# Mutations in a minibinder against a bacterial DUF5615 domain-containing protein

A binder to this site on a bacterial DUF5615 domain-containing protein faces a problem of mixed chemistry. Nonpolar side chains on the target's helices and an adjoining strand lie among charged residues and exposed backbone groups. Covering the former releases water favorably, whereas burying the latter is costly unless they find new partners.

Target sequence: MKIKLMLDEDVQIELASALKAEGIDAISAQEFGRKGLPDEEQLNFANNNGRVIFTYNVGDFVKLHGTFITQGRDHQGIVVSKQLPISQALKGLLRLVNTLSADEMANRLEFLSNWLE

Starting minibinder, 64 residues in three helices: MSKEERRKETLEAVLELLKTLKELIERYEEKIKNGEDAEKEYETYKKQYKQYFGPNNLKKILKQ

Folding the sequences together gives this model.
Amino acid sequence: MKIKLMLDEDVQIELASALKAEGIDAISAQEFGRKGLPDEEQLNFANNNGRVIFTYNVGDFVKLHGTFITQGRDHQGIVVSKQLPISQALKGLLRLVNTLSADEMANRLEFLSNWLE
Amino acid sequence: MSKEERRKETLEAVLELLKTLKELIERYEEKIKNGEDAEKEYETYKKQYKQYFGPNNLKKILKQ
């Protein structure tokens, strides 16, 4: 099954459009009025929609991943990155989505920097 | 927030995750020794620990 993405509120909404132009099923949290919600609620929304979340909020989502592991809770996957221009974020996300399946991404946290080479 | 503060926050979060994974690895290793069916979780935590602790990942975090 191919990865479906959700872009967190801090990610450029135009990145969702760029991903869609490349044939990737991507949505933005901004499109669903989810600005200002706690990070756990954002992750839960992505999980309930079968989506891997992409975010520039590295520290908080690394901590959230650790919390889910400790609690034995499942998620559909987290990709974290420092702030990047859209073209670089797109390149990394395309490589990731073309390499990993949705099943392989489940319960994992990936650093986008490892996918930019 | 400054770039350096963000890098520190990221590093601290990763170190805490590594600590959590190490504790879980030890816990599930003990479960396996006691005959419990915990091998899948044990291998999952070891894989993630190796991935996040790996020198390439840490170098990239420190360069952010």

All structures and binding effects described here, however plausible, were computed rather than measured.

In the starting model, binder helix 1 ran along the target from Val58 to Ile69, helix 2 reached target residues Asn107 to Phe111, and helix 3 met Phe111 and the segment beyond. Each design was compared with the reference, the best design up to that point.

## Q48T

Binder Gln48, on helix 2, hydrogen-bonded to target His65 and the backbone of Asn107. With threonine there, the design was predicted to bind less strongly than the starting reference. Thr48 made no lasting contact, probably because it was too short to reach either partner.

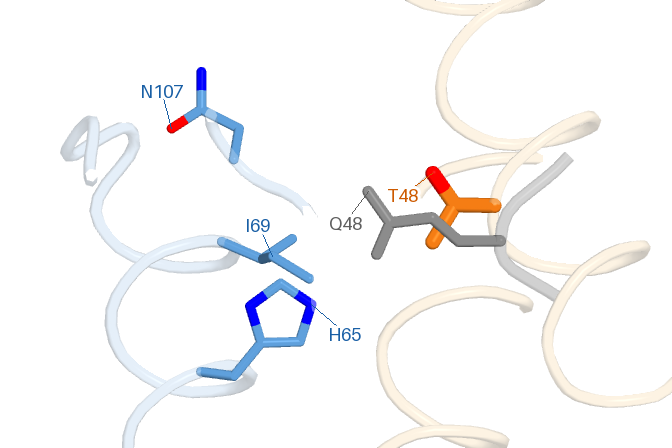
Q48T with the old side chain in gray, the new one in orange, and target His65, Ile69 and Asn107 in blue. Only one of the repeated predictions is pictured each time, with dashes for its possible hydrogen bonds; the description keeps to bonds found in a majority of the models.

## F53S

Binder Phe53, on helix 2, had no persistent contact with the target. Its replacement by serine gave a predicted gain in affinity, and this design became the reference. Ser53 did not engage the target either, so the contacts left the gain unexplained.

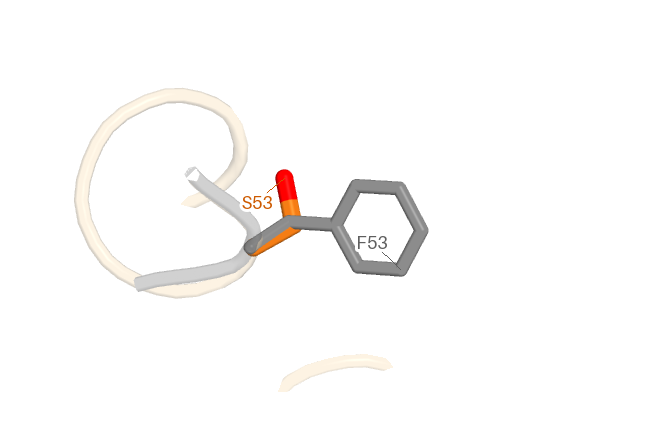
F53S, with no target residue near enough to be drawn.

## I61F

Binder Ile61, on helix 3, rested against target Phe111 and was changed to phenylalanine. Modelled binding deteriorated relative to the reference. Phe61 met the same partner, which suggested that the larger, flat ring fitted less comfortably than a branched aliphatic chain.

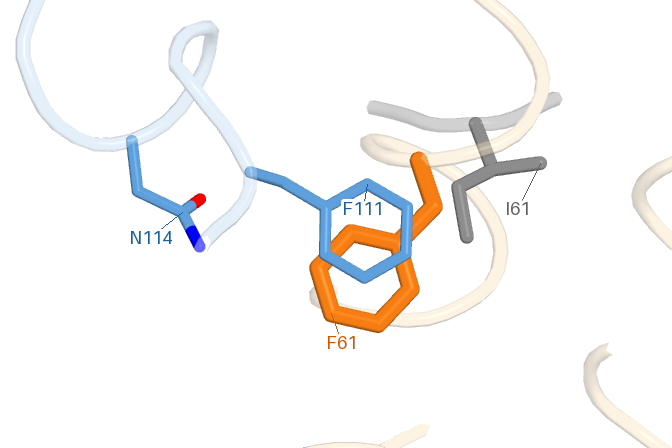
I61F beside target Phe111 and Asn114.

## A13E

Binder Ala13, on helix 1, nestled against target Gly59, Val62 and Lys63. According to the prediction, the glutamate variant bound worse than the reference. Glu13 kept those neighbors but formed no salt bridge with Lys63, so it probably brought bulk and uncompensated charge into a tight space.

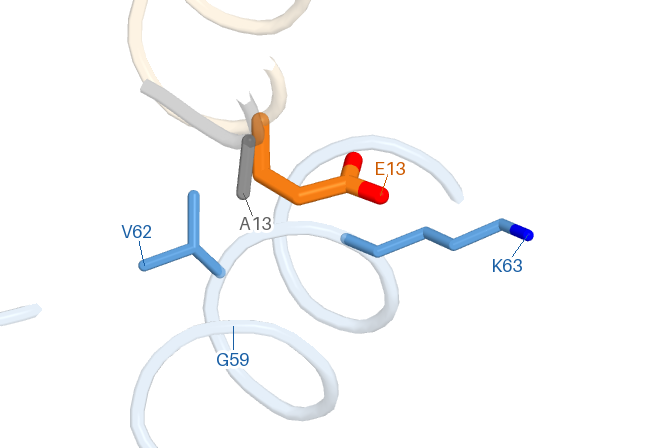
A13E with target Gly59, Val62 and Lys63.

## Q51I

Binder Gln51, on helix 2, hydrogen-bonded to target Glu110. After mutation to isoleucine, the computed interface was less stable. Ile51 only grazed target Arg108 and Glu110; a hydrocarbon side chain cannot supply the hydrogen bond and likely suited this charged patch poorly.

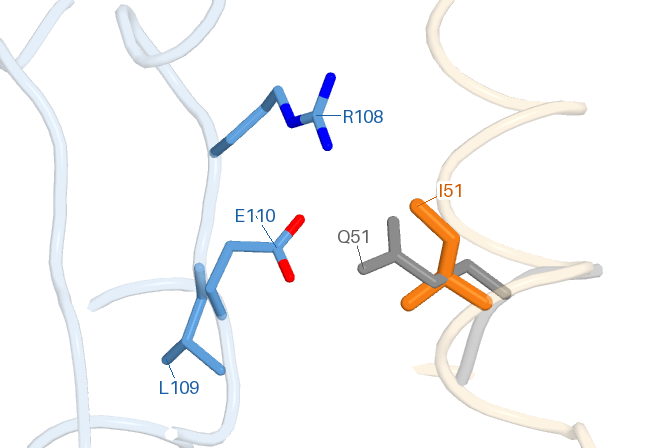
Q51I near target Arg108, Leu109 and Glu110.

## L21K

Binder Leu21, on helix 1, lay in marginal contact with target Ile69. The lysine variant was expected to bind far less strongly than the reference. It could not be placed reliably on the target, so its contacts were unknown. A charge here may have disturbed nonpolar packing within the binder or at the interface.

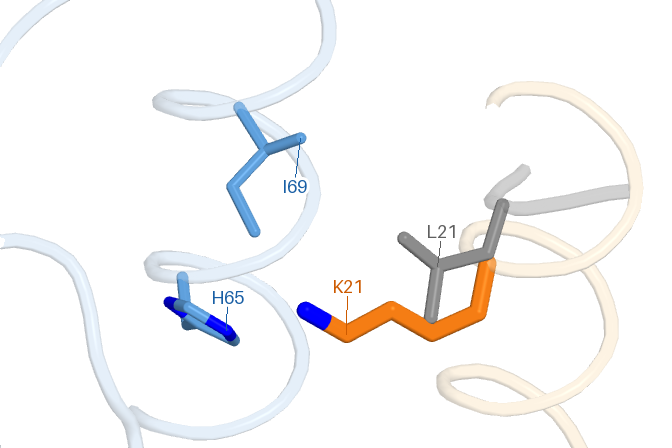
L21K with target His65 and Ile69.

## Y45F

Binder Tyr45, on helix 2, leaned on target Ile69, and mutation to phenylalanine removed just its hydroxyl. Predicted affinity rose, and Y45F joined F53S in the reference. Phe45 only brushed Ile69, but binder Leu21 now settled against that residue. Losing the polar group may have let the nonpolar side chains around Ile69 fit together better.

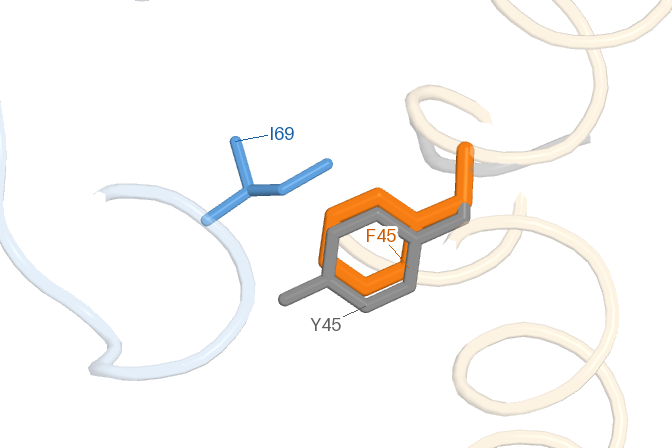
Y45F next to target Ile69.

## Q51Y

Tyrosine replaced binder Gln51, the hydrogen-bond partner of target Glu110. Modelled binding deteriorated sharply. Yet Tyr51 kept that bond, lay against Glu110 and added a bond to target Asn114, so the contacts did not explain the loss. Taken with Q51I, the result suggested a preference for a slender, flexible polar side chain.

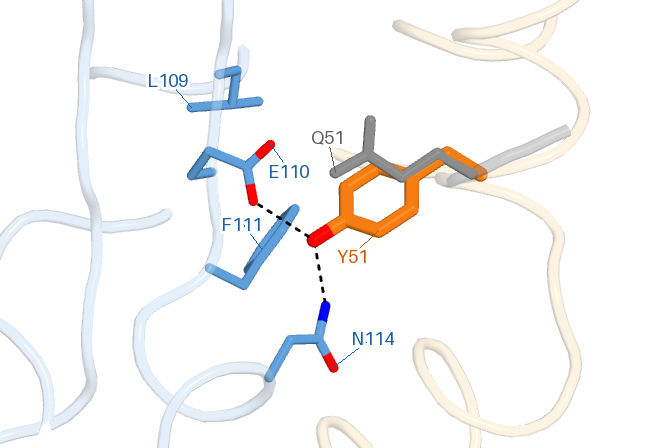
Q51Y among target Leu109, Glu110, Phe111 and Asn114.

## Q48K

Binder Gln48, which bridged target His65 and the Asn107 backbone, was changed to lysine. The prediction had this design binding worse than the reference. Lys48 retained the backbone bond and reached target Ile69, but lost the bond to His65. Binder Tyr52 bonded to His65 instead, apparently without compensating.

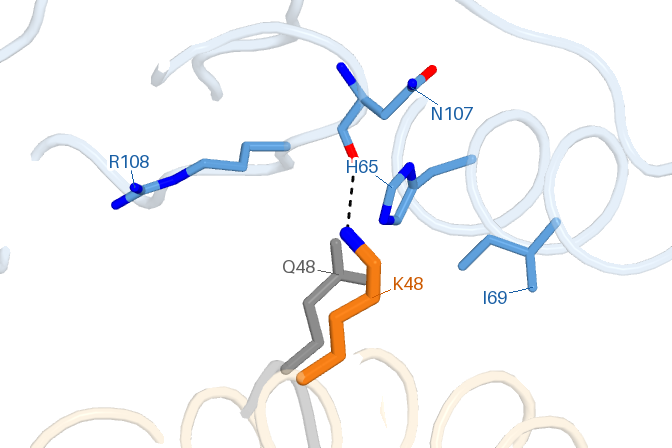
Q48K with target His65, Ile69, Asn107 and Arg108.

## L17I

Binder Leu17, on helix 1, sat against target Val62 and His65. With its isomer isoleucine, the interface was predicted to be much less stable. No dependable bound arrangement emerged. Since size and hydrophobicity hardly changed, branching nearer the backbone may have spoiled a close steric fit.

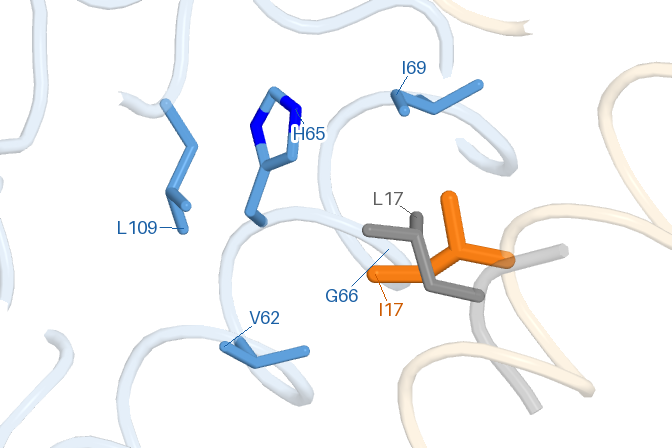
L17I among target Val62, His65, Gly66, Ile69 and Leu109.

## A13D

Aspartate replaced binder Ala13, whose methyl group faced target Gly59, Val62 and Lys63. The design was computed to bind far less strongly than the reference. Asp13 no longer met Gly59, and binder Thr10 came away from target Val58. As with glutamate, a larger, charged group probably hindered the close approach of the helices.

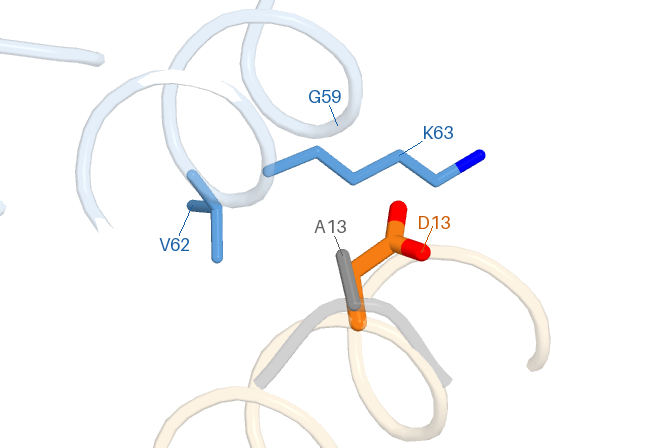
A13D facing target Gly59, Val62 and Lys63.

## L24R

Binder Leu24, on helix 1, contacted target Ile69. Mutation to arginine left predicted affinity about the same, and the reference kept leucine. Arg24 lay across target Ile69 and Thr70 and hydrogen-bonded to the Thr70 backbone. Its aliphatic stem presumably stood in for leucine, while the new bond brought little net benefit.

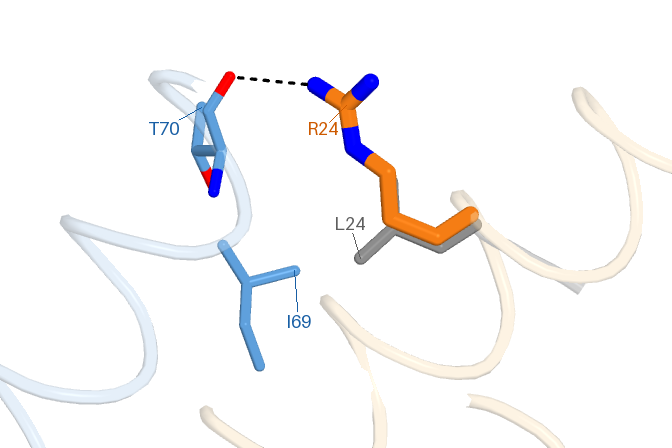
L24R beside target Ile69 and Thr70.

## F45L

Binder Phe45, in light contact with target Ile69, was changed to leucine. Binding declined in the model. Leu45 touched Ile69 just as faintly, so the contacts offered no explanation. Together with Y45F, this hinted that an aromatic ring without a hydroxyl filled the position best.

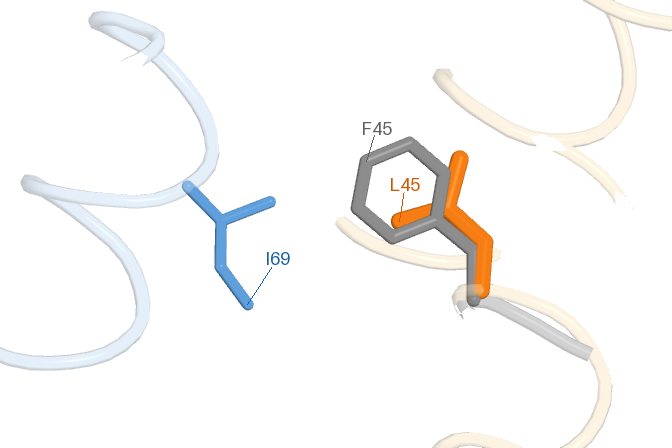
F45L near target Ile69.

## Q48M

Methionine, similar in length but nonpolar, replaced binder Gln48 and the amide that bonded to target His65 and Asn107. The variant was predicted to bind worse than the reference. Met48 exchanged those bonds for contact with target Ile69, which binder Leu24 lost. Nonpolar contact seemed a poor substitute for the amide.

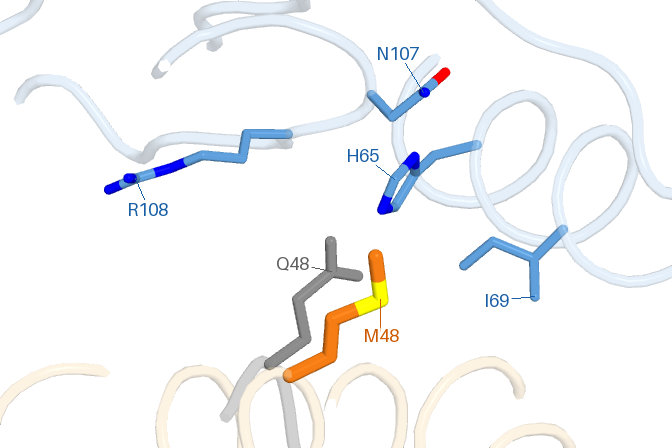
Q48M alongside target His65, Ile69, Asn107 and Arg108.

## Y52Q

Binder Tyr52, on helix 2, hydrogen-bonded to the backbone of target Leu109 and covered Leu109 and Phe111. With glutamine, the modelled interface was far less stable. Gln52 preserved the bond and the Phe111 contact but no longer covered Leu109. Binder Val14 and Asn57 also lost contacts with target Phe111 and Asn114, respectively, suggesting that the ring helped seat this region.

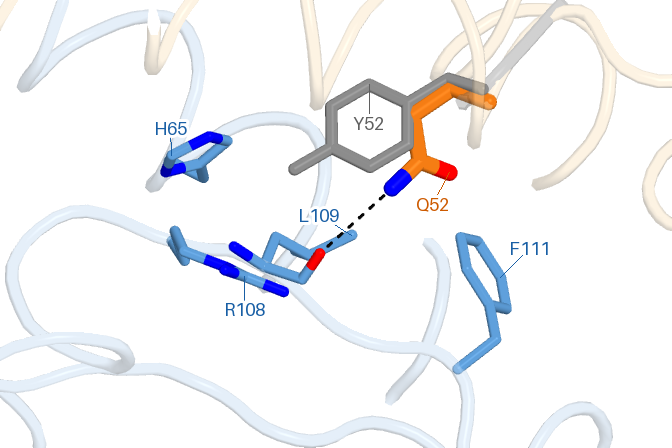
Y52Q with target His65, Arg108, Leu109 and Phe111.

## Y52K

Lysine next replaced binder Tyr52 over target Leu109 and Phe111. This design was expected to bind much less strongly than the reference. Lys52 kept the backbone bond and the Leu109 contact but missed Phe111. Both replacements thus retained the hydrogen bond, implying that the ring's span across the nonpolar surface mattered.

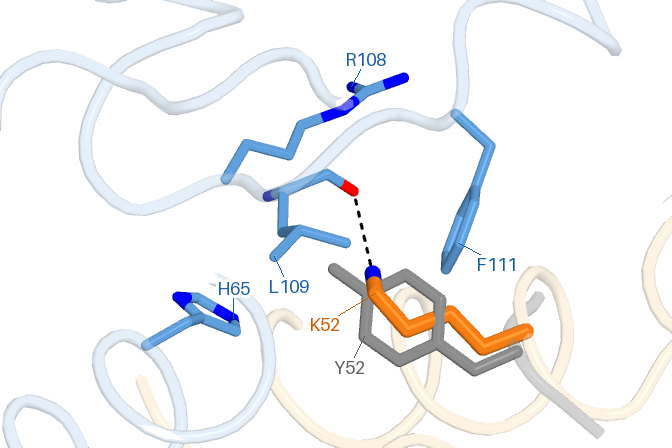
Y52K near target His65, Arg108, Leu109 and Phe111.

## Q48Y

Binder Gln48, the partner of target His65 and Asn107, was mutated to tyrosine. A loss of affinity was predicted. Tyr48 bonded to the Asn107 backbone and met target Ile69, while binder Leu24 left Ile69 and binder Tyr52 left target Phe111. Every replacement at position 48 had forfeited that residue's bond to His65, the likeliest common cause.

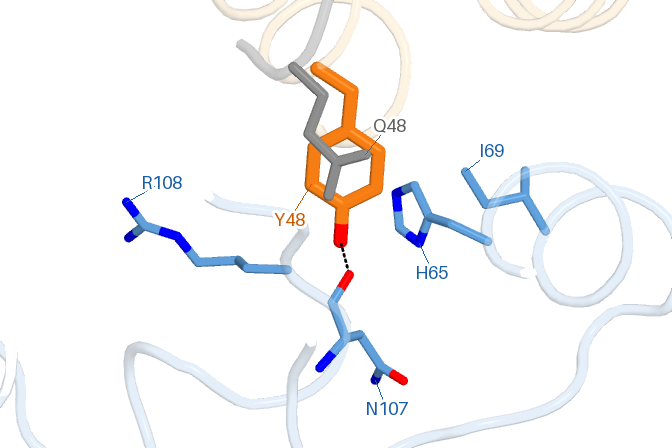
Q48Y among target His65, Ile69, Asn107 and Arg108.

## T44S

Binder Thr44, on helix 2, made no sustained target contact and was trimmed to serine. Predicted binding improved, and the mutation was kept. Ser44 just reached target Arg108, binder Lys47 came near that like charge, and binder Gln48 lost its Asn107 bond while retaining His65. Binder Asn57 also left target Phe111. These changes did not readily explain the gain.

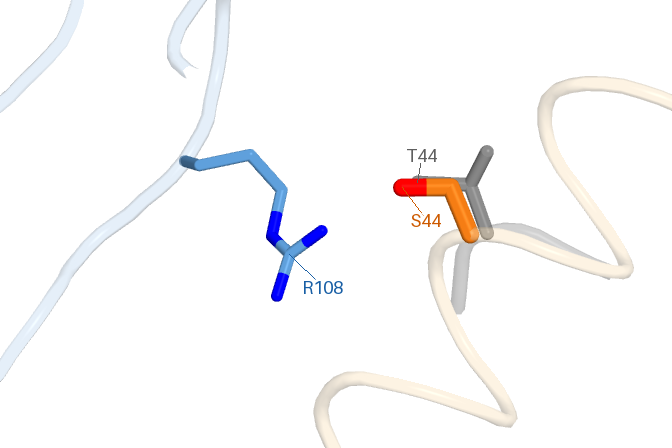
T44S beside target Arg108.

## F53S/Y45F/T44S

The best design carried F53S/Y45F/T44S. Its interface was modelled with confidence, and it was predicted to bind far better than the starting minibinder.

Final sequence: MSKEERRKETLEAVLELLKTLKELIERYEEKIKNGEDAEKEYESFKKQYKQYSGPNNLKKILKQ

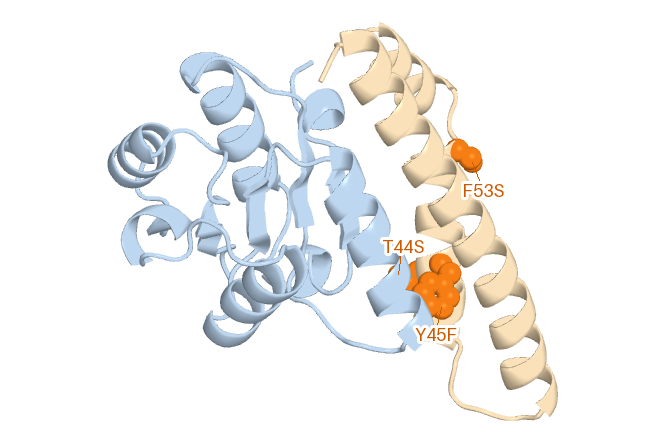
The final complex, with the target in pale blue, the binder in pale orange, and side chains that differ from the start as orange spheres.

## What the predictions favored

On binder helix 1, the predictions favored a small residue at position 13 against target Gly59, and leucine at 17 against target Val62 and His65. Around target Ile69 they favored a nonpolar cluster including binder Leu21 and Phe45, while position 24 accepted leucine or arginine. On helix 3, isoleucine at 61 suited target Phe111 better than phenylalanine did.

On binder helix 2, they favored glutamine at 48 for target His65, glutamine at 51 for target Glu110, and tyrosine at 52, which combined a backbone hydrogen bond with coverage of target Leu109 and Phe111.

The predicted gains all came from smaller side chains at positions 44, 45 and 53, next to these anchors. The changes to avoid were acidic residues at 13, β-branching at 17, lysine at 21, loss of the ring at 45 or 52, and replacement of either glutamine, even when the substitute made new contacts.